Mutational analysis of a minibinder designed against ThiS

Target, the bacterial thiamine biosynthesis protein ThiS: MADKPVFFVNGNKLPWKEGLVVADALKMMNYTFKMLVIKMNGELIKRENWQTTPIPENADIKVIHLISGG

Starting minibinder, 91 residues: DGLDIDLVVSKDKNNKVTVIITVDGVPKTIIFIYDPKEDNEDKILEVSSELWDFLEEHGASLRTISRVLNAFVRMLNEVGGGALEFRAHIQ

The site lay across two ThiS strands and their adjoining loops, where the hydrophobic Met35, Val37, Leu44, Ile64 and Leu66 were bordered by Lys39, Lys46 and Lys62. The binder met this surface with two helices, helix 1 mainly along target residues 35 to 46 and helix 2 along target residues 62 to 67. All structures and outcomes were computed, not measured experimentally. Each design added mutations to the current lead, initially the starting binder.

Val73Ile, in helix 2, left predicted binding essentially unchanged. Both side chains rested against target Leu66, so the extra methylene group was accommodated without finding a new partner. The starting binder remained the current lead.

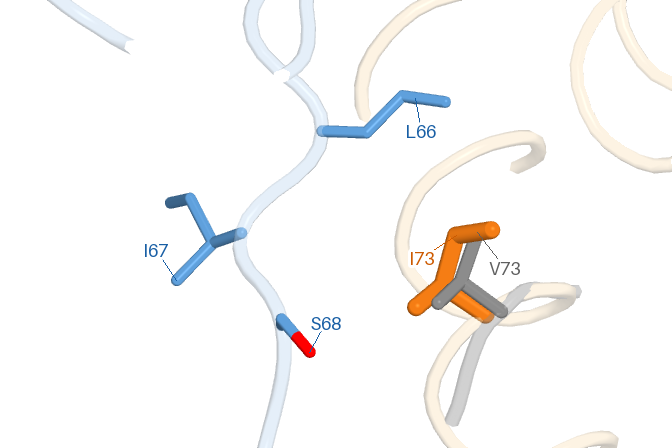
Val73Ile, with the old side chain in gray, the new one in orange, and target Leu66, Ile67 and Ser68 in blue. Dashes in these pictures mark polar contacts in a single prediction; some don't hold up in repeat predictions, and the text doesn't count them.

Asp4Asn/Leu45Gln performed on a par with the current lead in silico and was not kept. Loop position 4 had no lasting contact with ThiS. In helix 1, Gln45 traded leucine's packing against target Val37 for a hydrogen bond to the backbone of target Leu36. Binder Ser48 took up contact with target Val37, while binder Glu41 and Leu69 parted from target Met35 and Leu66, respectively. Gains and losses may have cancelled.

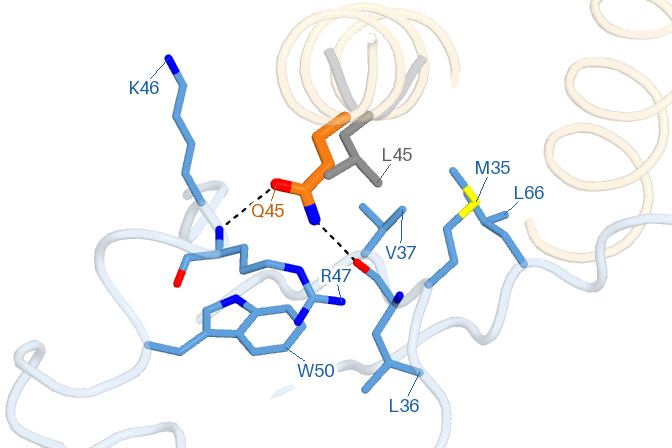
Leu45Gln among target residues including Met35, Leu36 and Val37.

With Leu69Glu, the modelled interface deteriorated, and leucine was retained. This helix 2 leucine had spanned target Ile64 and Leu66, whereas glutamate reached only the former. Placing a carboxylate against hydrophobic side chains probably cost more than a new contact between binder Ile44 and target Met35 could repay.

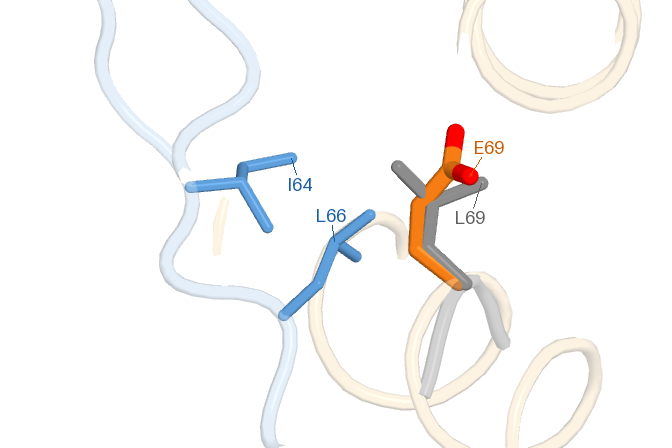
Leu69Glu beside target Ile64 and Leu66.

Ser49Gly/Leu69Arg underperformed by a wide margin in silico and was discarded. Ser49 in helix 1 had touched target Leu44, and Leu69 had covered target Ile64 and Leu66. The mutant could not be placed reliably on ThiS, so its contacts were unknown. A bulky charge on the hydrophobic patch and a helix-destabilizing glycine were both plausible causes.

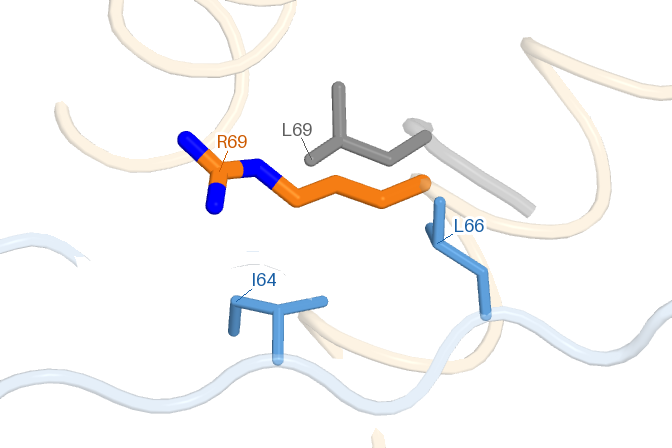
Leu69Arg with target Ile64 and Leu66.

Ser66Asp/Ile90Val made no appreciable difference to predicted binding, and the current lead stood. Asp66 in helix 2 lay against target Ile64 as serine had, while position 90, in strand 4, stayed out of the interface. Binder Ile44 and Leu45 gained contact with target Met35, perhaps offsetting the loss of the salt bridge between binder Glu46 and target Lys46.

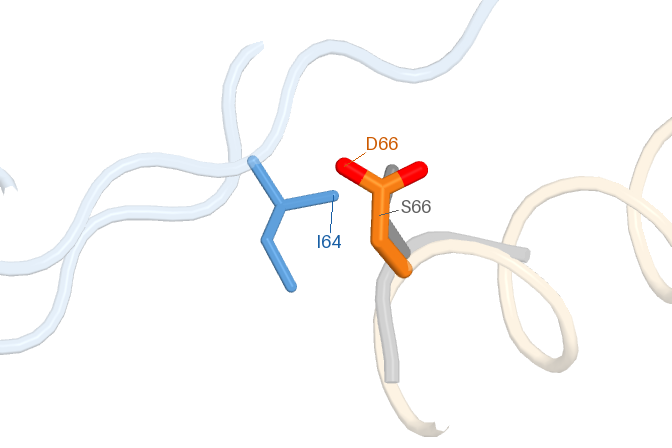
Ser66Asp next to target Ile64.

Leu84Gly made predicted binding much stronger, and this design became the current lead. Neither leucine nor glycine at this strand 4 position engaged ThiS consistently, so the contacts did not explain the gain. An indirect effect on how the binder folded or presented its helices was possible.

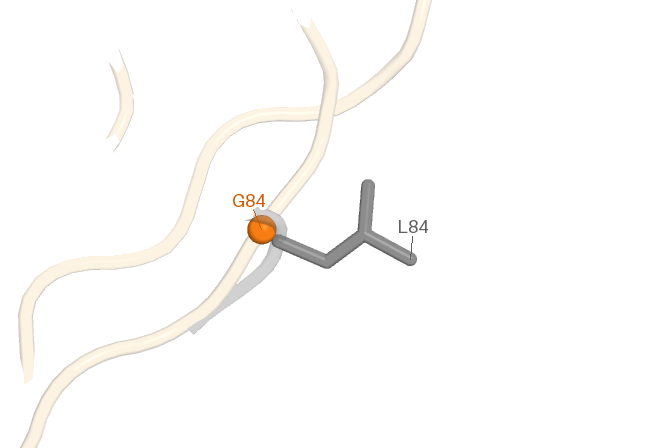
Leu84Gly, with no target residue near enough to be drawn.

The modelled interface deteriorated sharply with Asp53Trp/Asn70Leu, which was rejected. In helix 2, Asn70 had hydrogen-bonded to the backbone of target His65 and Ile67; leucine, lacking a polar side chain, merely leaned on target Leu66 and Ile67. In helix 1, Trp53 replaced a salt bridge to target Lys39 with packing. New salt bridges from binder Asp42 and Glu56 to target Arg47 and Lys39, respectively, evidently did not compensate, and either mutation could have contributed.

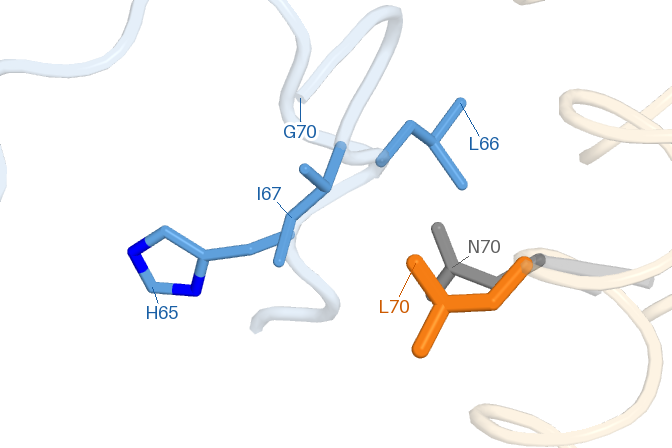
Asn70Leu with target His65, Leu66, Ile67 and Gly70.

Leu45His/Leu62Asp gave much weaker predicted binding and was dropped. His45 exchanged packing on target Val37 for a hydrogen bond to the backbone of target Leu36. In helix 2, Asp62 formed a salt bridge with target Lys62 but gave up leucine's contact with target Ile64, which binder Ile65 and Ser66 also lost. Because Gln45 had made a similar exchange without evident harm, uncovering target Ile64 seemed the likelier cause, although the mutations were not separated.

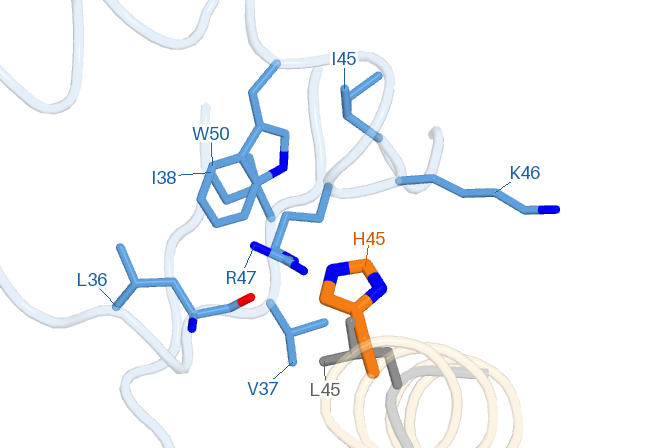
Leu45His among target residues including Leu36, Val37 and Arg47.

Leu69Gly/Arg74Asp underperformed the current lead in silico and was not carried forward. Gly69 lost target Ile64 and only grazed target Leu66, and binder Asn70 lost its hydrogen bond to target His65. Position 74 in helix 2, previously unengaged, now hydrogen-bonded to target Ser68 and the backbone of target Gly69. Binder Glu41 and Asp42 also gained salt bridges to target Lys34 and Arg47, respectively. These peripheral polar contacts apparently could not replace central packing.

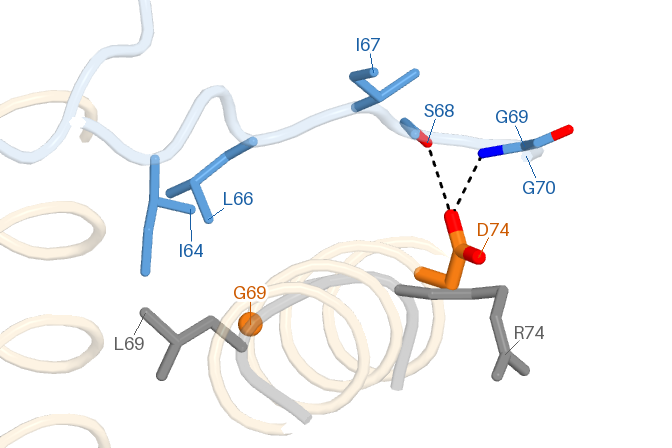
Leu69Gly and Arg74Asp with target Ile64 and Leu66 through Gly70.

Predicted binding was weaker for Asn70Glu/Val73Ile, so the current lead was unchanged. Glu70 touched target Ile67 but no longer hydrogen-bonded to the backbone there or at target His65. Ile73 kept target Leu66 and added target Ser68. Since Val73Ile alone had been neutral in the starting binder, the loss probably arose at position 70, where a carboxylate could not donate hydrogen bonds as the amide could.

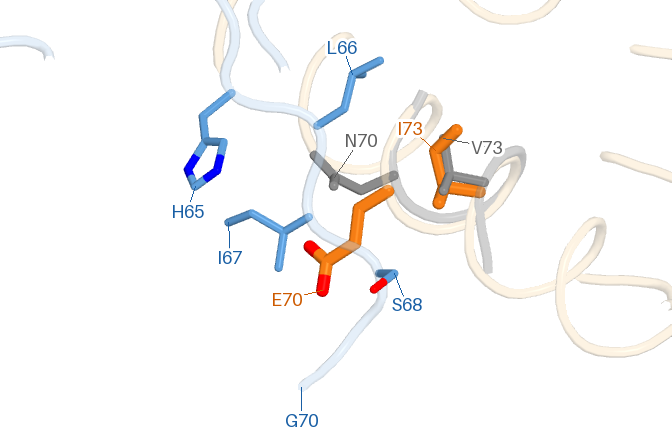
Asn70Glu and Val73Ile alongside target His65 through Ser68 and Gly70.

Asn70Trp caused a large deterioration in the modelled interface and was set aside. Tryptophan preserved a hydrogen bond to the backbone of target His65 but lost the bond to target Ile67 and the packing against target Leu66. This single mutation isolated the importance of Asn70, whose compact amide, both donor and acceptor, seemed to match the target backbone in a way that an indole could not.

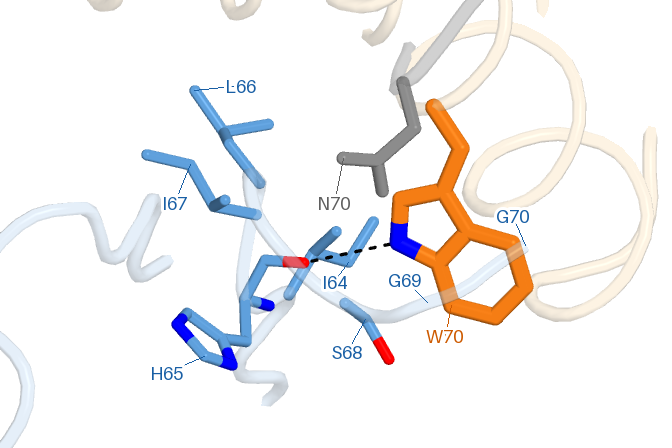
Asn70Trp beside the target segment from Ile64 to Gly70.

Leu62Val underperformed in silico, and leucine stayed. The shorter valine still touched target Lys62 but fell short of target Ile64. Binder Glu41 gained packing and a salt bridge with target Lys34 without rescuing the design. Hydrophobicity alone therefore seemed insufficient at position 62, which also appeared to need leucine's reach.

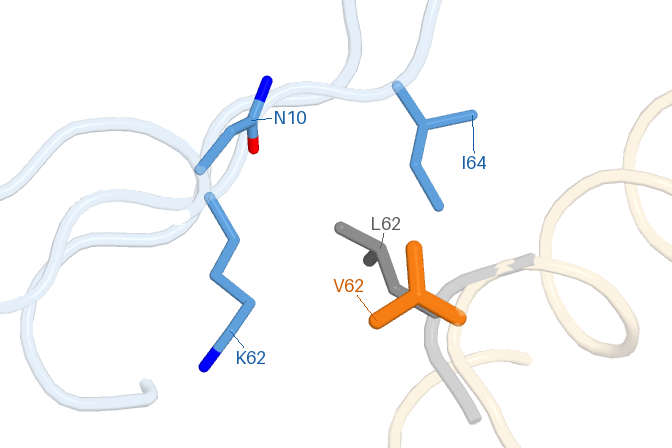
Leu62Val with target Asn10, Lys62 and Ile64.

Ile44Tyr/Val73Arg weakened predicted binding and was not adopted. Ile44 in helix 1 had only brushed target Met35 and Leu66. Tyrosine settled against target Leu66, and Arg73 maintained valine's contact with the same residue, but binder Leu69 lost its hold there. The larger side chains may have crowded out a better-fitting partner, though their separate effects were unresolved.

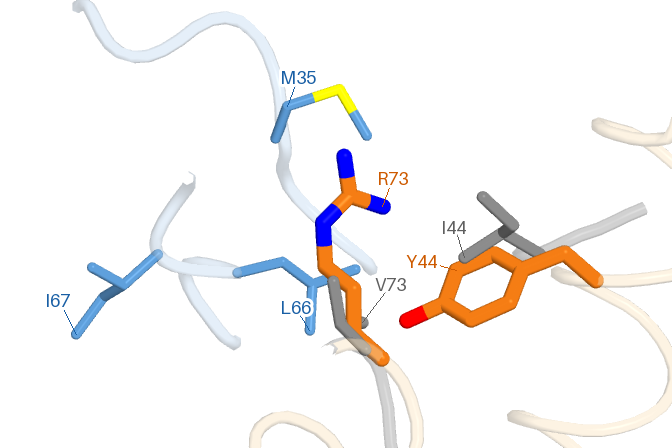
Ile44Tyr and Val73Arg with target Met35, Leu66 and Ile67.

Glu56Val/Phe86Arg outperformed the current lead in silico and replaced it. Val56 in helix 1 gave up glutamate's salt bridge to target Lys62, and position 86 in strand 4 had no stable target contact before or after. Elsewhere, binder Ile44 closed on target Met35 and binder Ser49 gained a hydrogen bond to target Lys39. A small resettling of helix 1 might have accounted for the gain, which could not be assigned to either mutation.

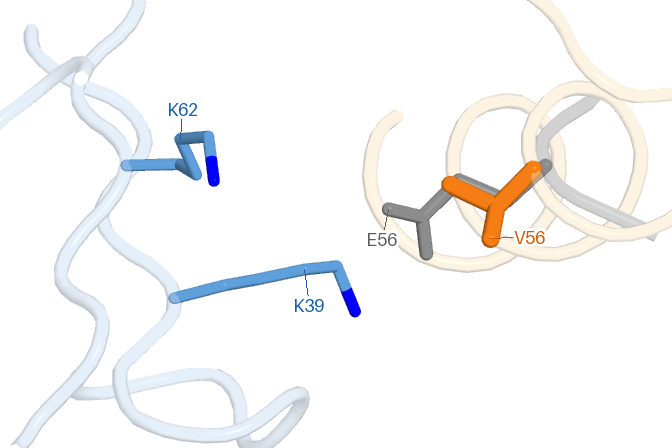
Glu56Val near target Lys39 and Lys62.

The modelled interface improved with Leu45Ile/Met75Leu, and both mutations were carried forward. Leu45 had contacted target Met35 and Val37, whereas the β-branched isoleucine lay against target Leu44. Position 75 in helix 2 remained outside the interface, and binder Asn70 stopped packing against target Leu66 but kept its hydrogen bonds. Either a better hydrophobic fit at position 45 or a change within the binder at position 75 could have been responsible.

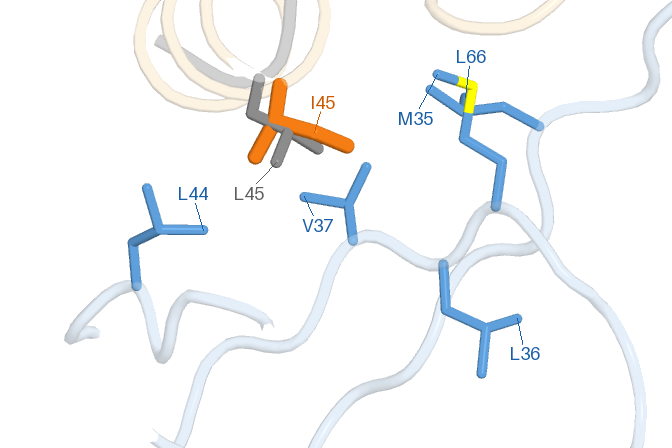
Leu45Ile among target Met35, Leu36, Val37, Leu44 and Leu66.

Asp53Glu/Asn70Val led to weaker predicted binding and was discarded. Despite keeping the charge, the longer Glu53 lost the salt bridge and scarcely met target Lys39, although the backbone of binder Ser49 gained a hydrogen bond to that lysine. Val70 only skimmed target His65 and Ile67, with no side-chain group to bond to their backbone. Both mutations removed polar contacts, so both may have mattered.

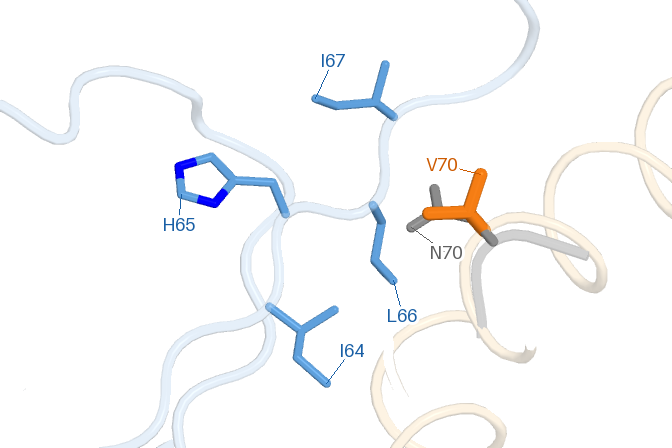
Asn70Val with target Ile64, His65, Leu66 and Ile67.

Ser49Asp/Trp52Tyr, both in helix 1, roughly matched the current lead in silico and did not displace it. Asp49 kept target Leu44 and turned serine's hydrogen bond with target Lys39 into a salt bridge. Trp52 had stretched across target Val37, Lys39, Lys62 and Ile64, of which the smaller tyrosine retained Lys39 and Ile64. Binder Ser66 also withdrew from target Ile64. The added charge pair may have balanced the reduced coverage.

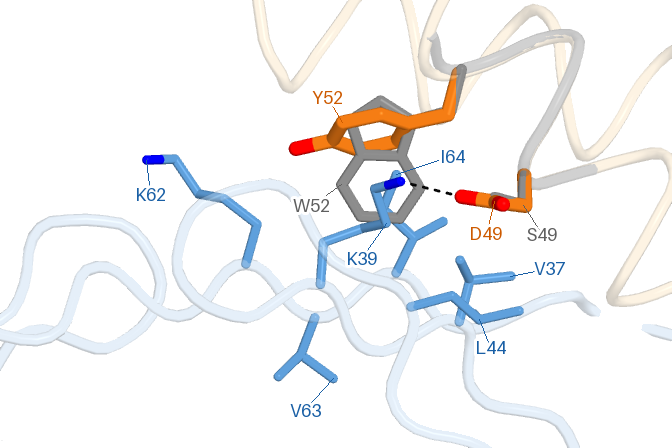
Ser49Asp and Trp52Tyr with target residues including Val37, Lys39, Leu44, Lys62 and Ile64.

For Glu41Trp/Asn70Trp, predicted binding was far weaker, and neither mutation was kept. Trp41 in helix 1 spread over target Lys34, Met35 and Arg47 but forfeited glutamate's salt bridge to that arginine. Trp70 again bonded to the backbone of target His65 and not Ile67, and binder Ser66 lost target Ile64. The result resembled Asn70Trp alone, suggesting that broader packing at position 41 offered no rescue.

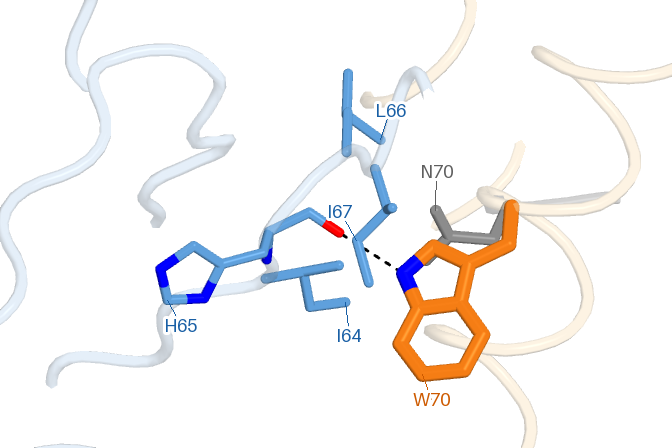
Asn70Trp next to target Ile64 through Ile67.

Val73Lys left the modelled interface about as favorable as before, and valine was retained. Lysine contacted target Met35 in place of target Leu66, while binder Ile44 lost target Met35 and binder Asn70 gained packing against target Ile67. Position 73 seemed more tolerant than position 69, perhaps because lysine could pack with its aliphatic portion while leaving its charge exposed.

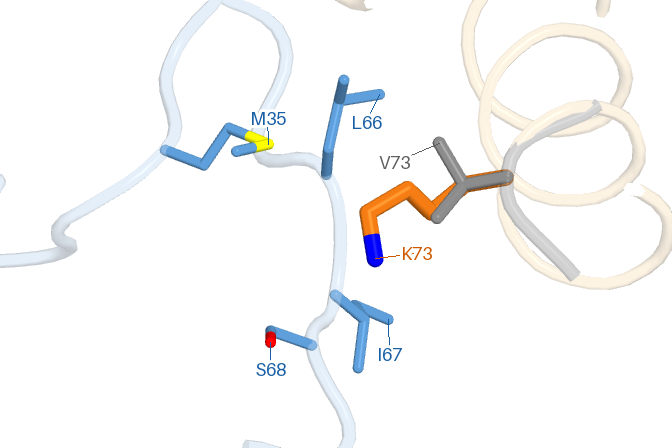
Val73Lys with target Met35, Leu66, Ile67 and Ser68.

The best design overall was Leu45Ile/Glu56Val/Met75Leu/Leu84Gly/Phe86Arg. It far outperformed the starting binder in silico, and its interface was predicted with confidence.

Its sequence was: DGLDIDLVVSKDKNNKVTVIITVDGVPKTIIFIYDPKEDNEDKIIEVSSELWDFLVEHGASLRTISRVLNAFVRLLNEVGGGAGERRAHIQ

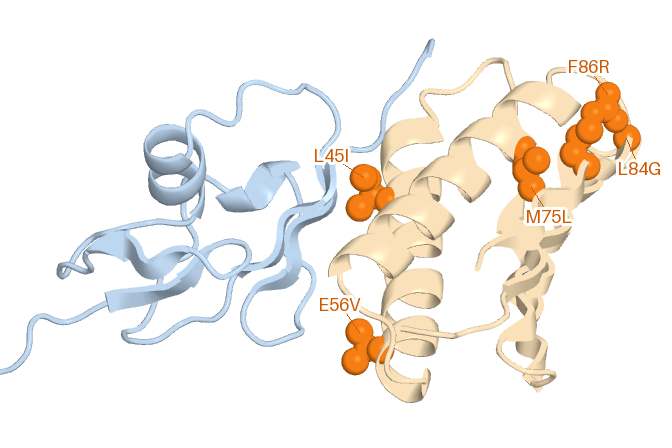
The whole final complex, with the target in pale blue, the binder in pale orange, and side chains that differ from the start as orange spheres.

Taken together, the predictions favored a binder that covered target Ile64 and Leu66 with aliphatic side chains and hydrogen-bonded to the neighboring backbone. The clearest preferences lay in binder helix 2: Leu62 to reach target Ile64, Leu69 to span target Ile64 and Leu66, and the small amide of Asn70 to pair with the backbone of target His65 and Ile67. Every design that replaced one of these underperformed in silico, whereas binder positions 66 and 73 accepted some charged side chains.

In helix 1, the favored design placed the broad aromatic Trp52 across both target strands, Ile44 on target Met35, Ile45 on target Leu44, and the small polar Ser49 by target Lys39. Its acidic Glu41, Glu46 and Asp53 paired with target Arg47, Lys46 and Lys39, respectively, although none of these helix 1 roles was tested by a single mutation. Away from the interface, binder Gly84 was strongly favored for reasons the contacts did not reveal. The predictions argued against shortening or charging binder Leu62 and Leu69, replacing binder Asn70 with a hydrophobic, aromatic or acidic residue, and trading central packing for peripheral salt bridges.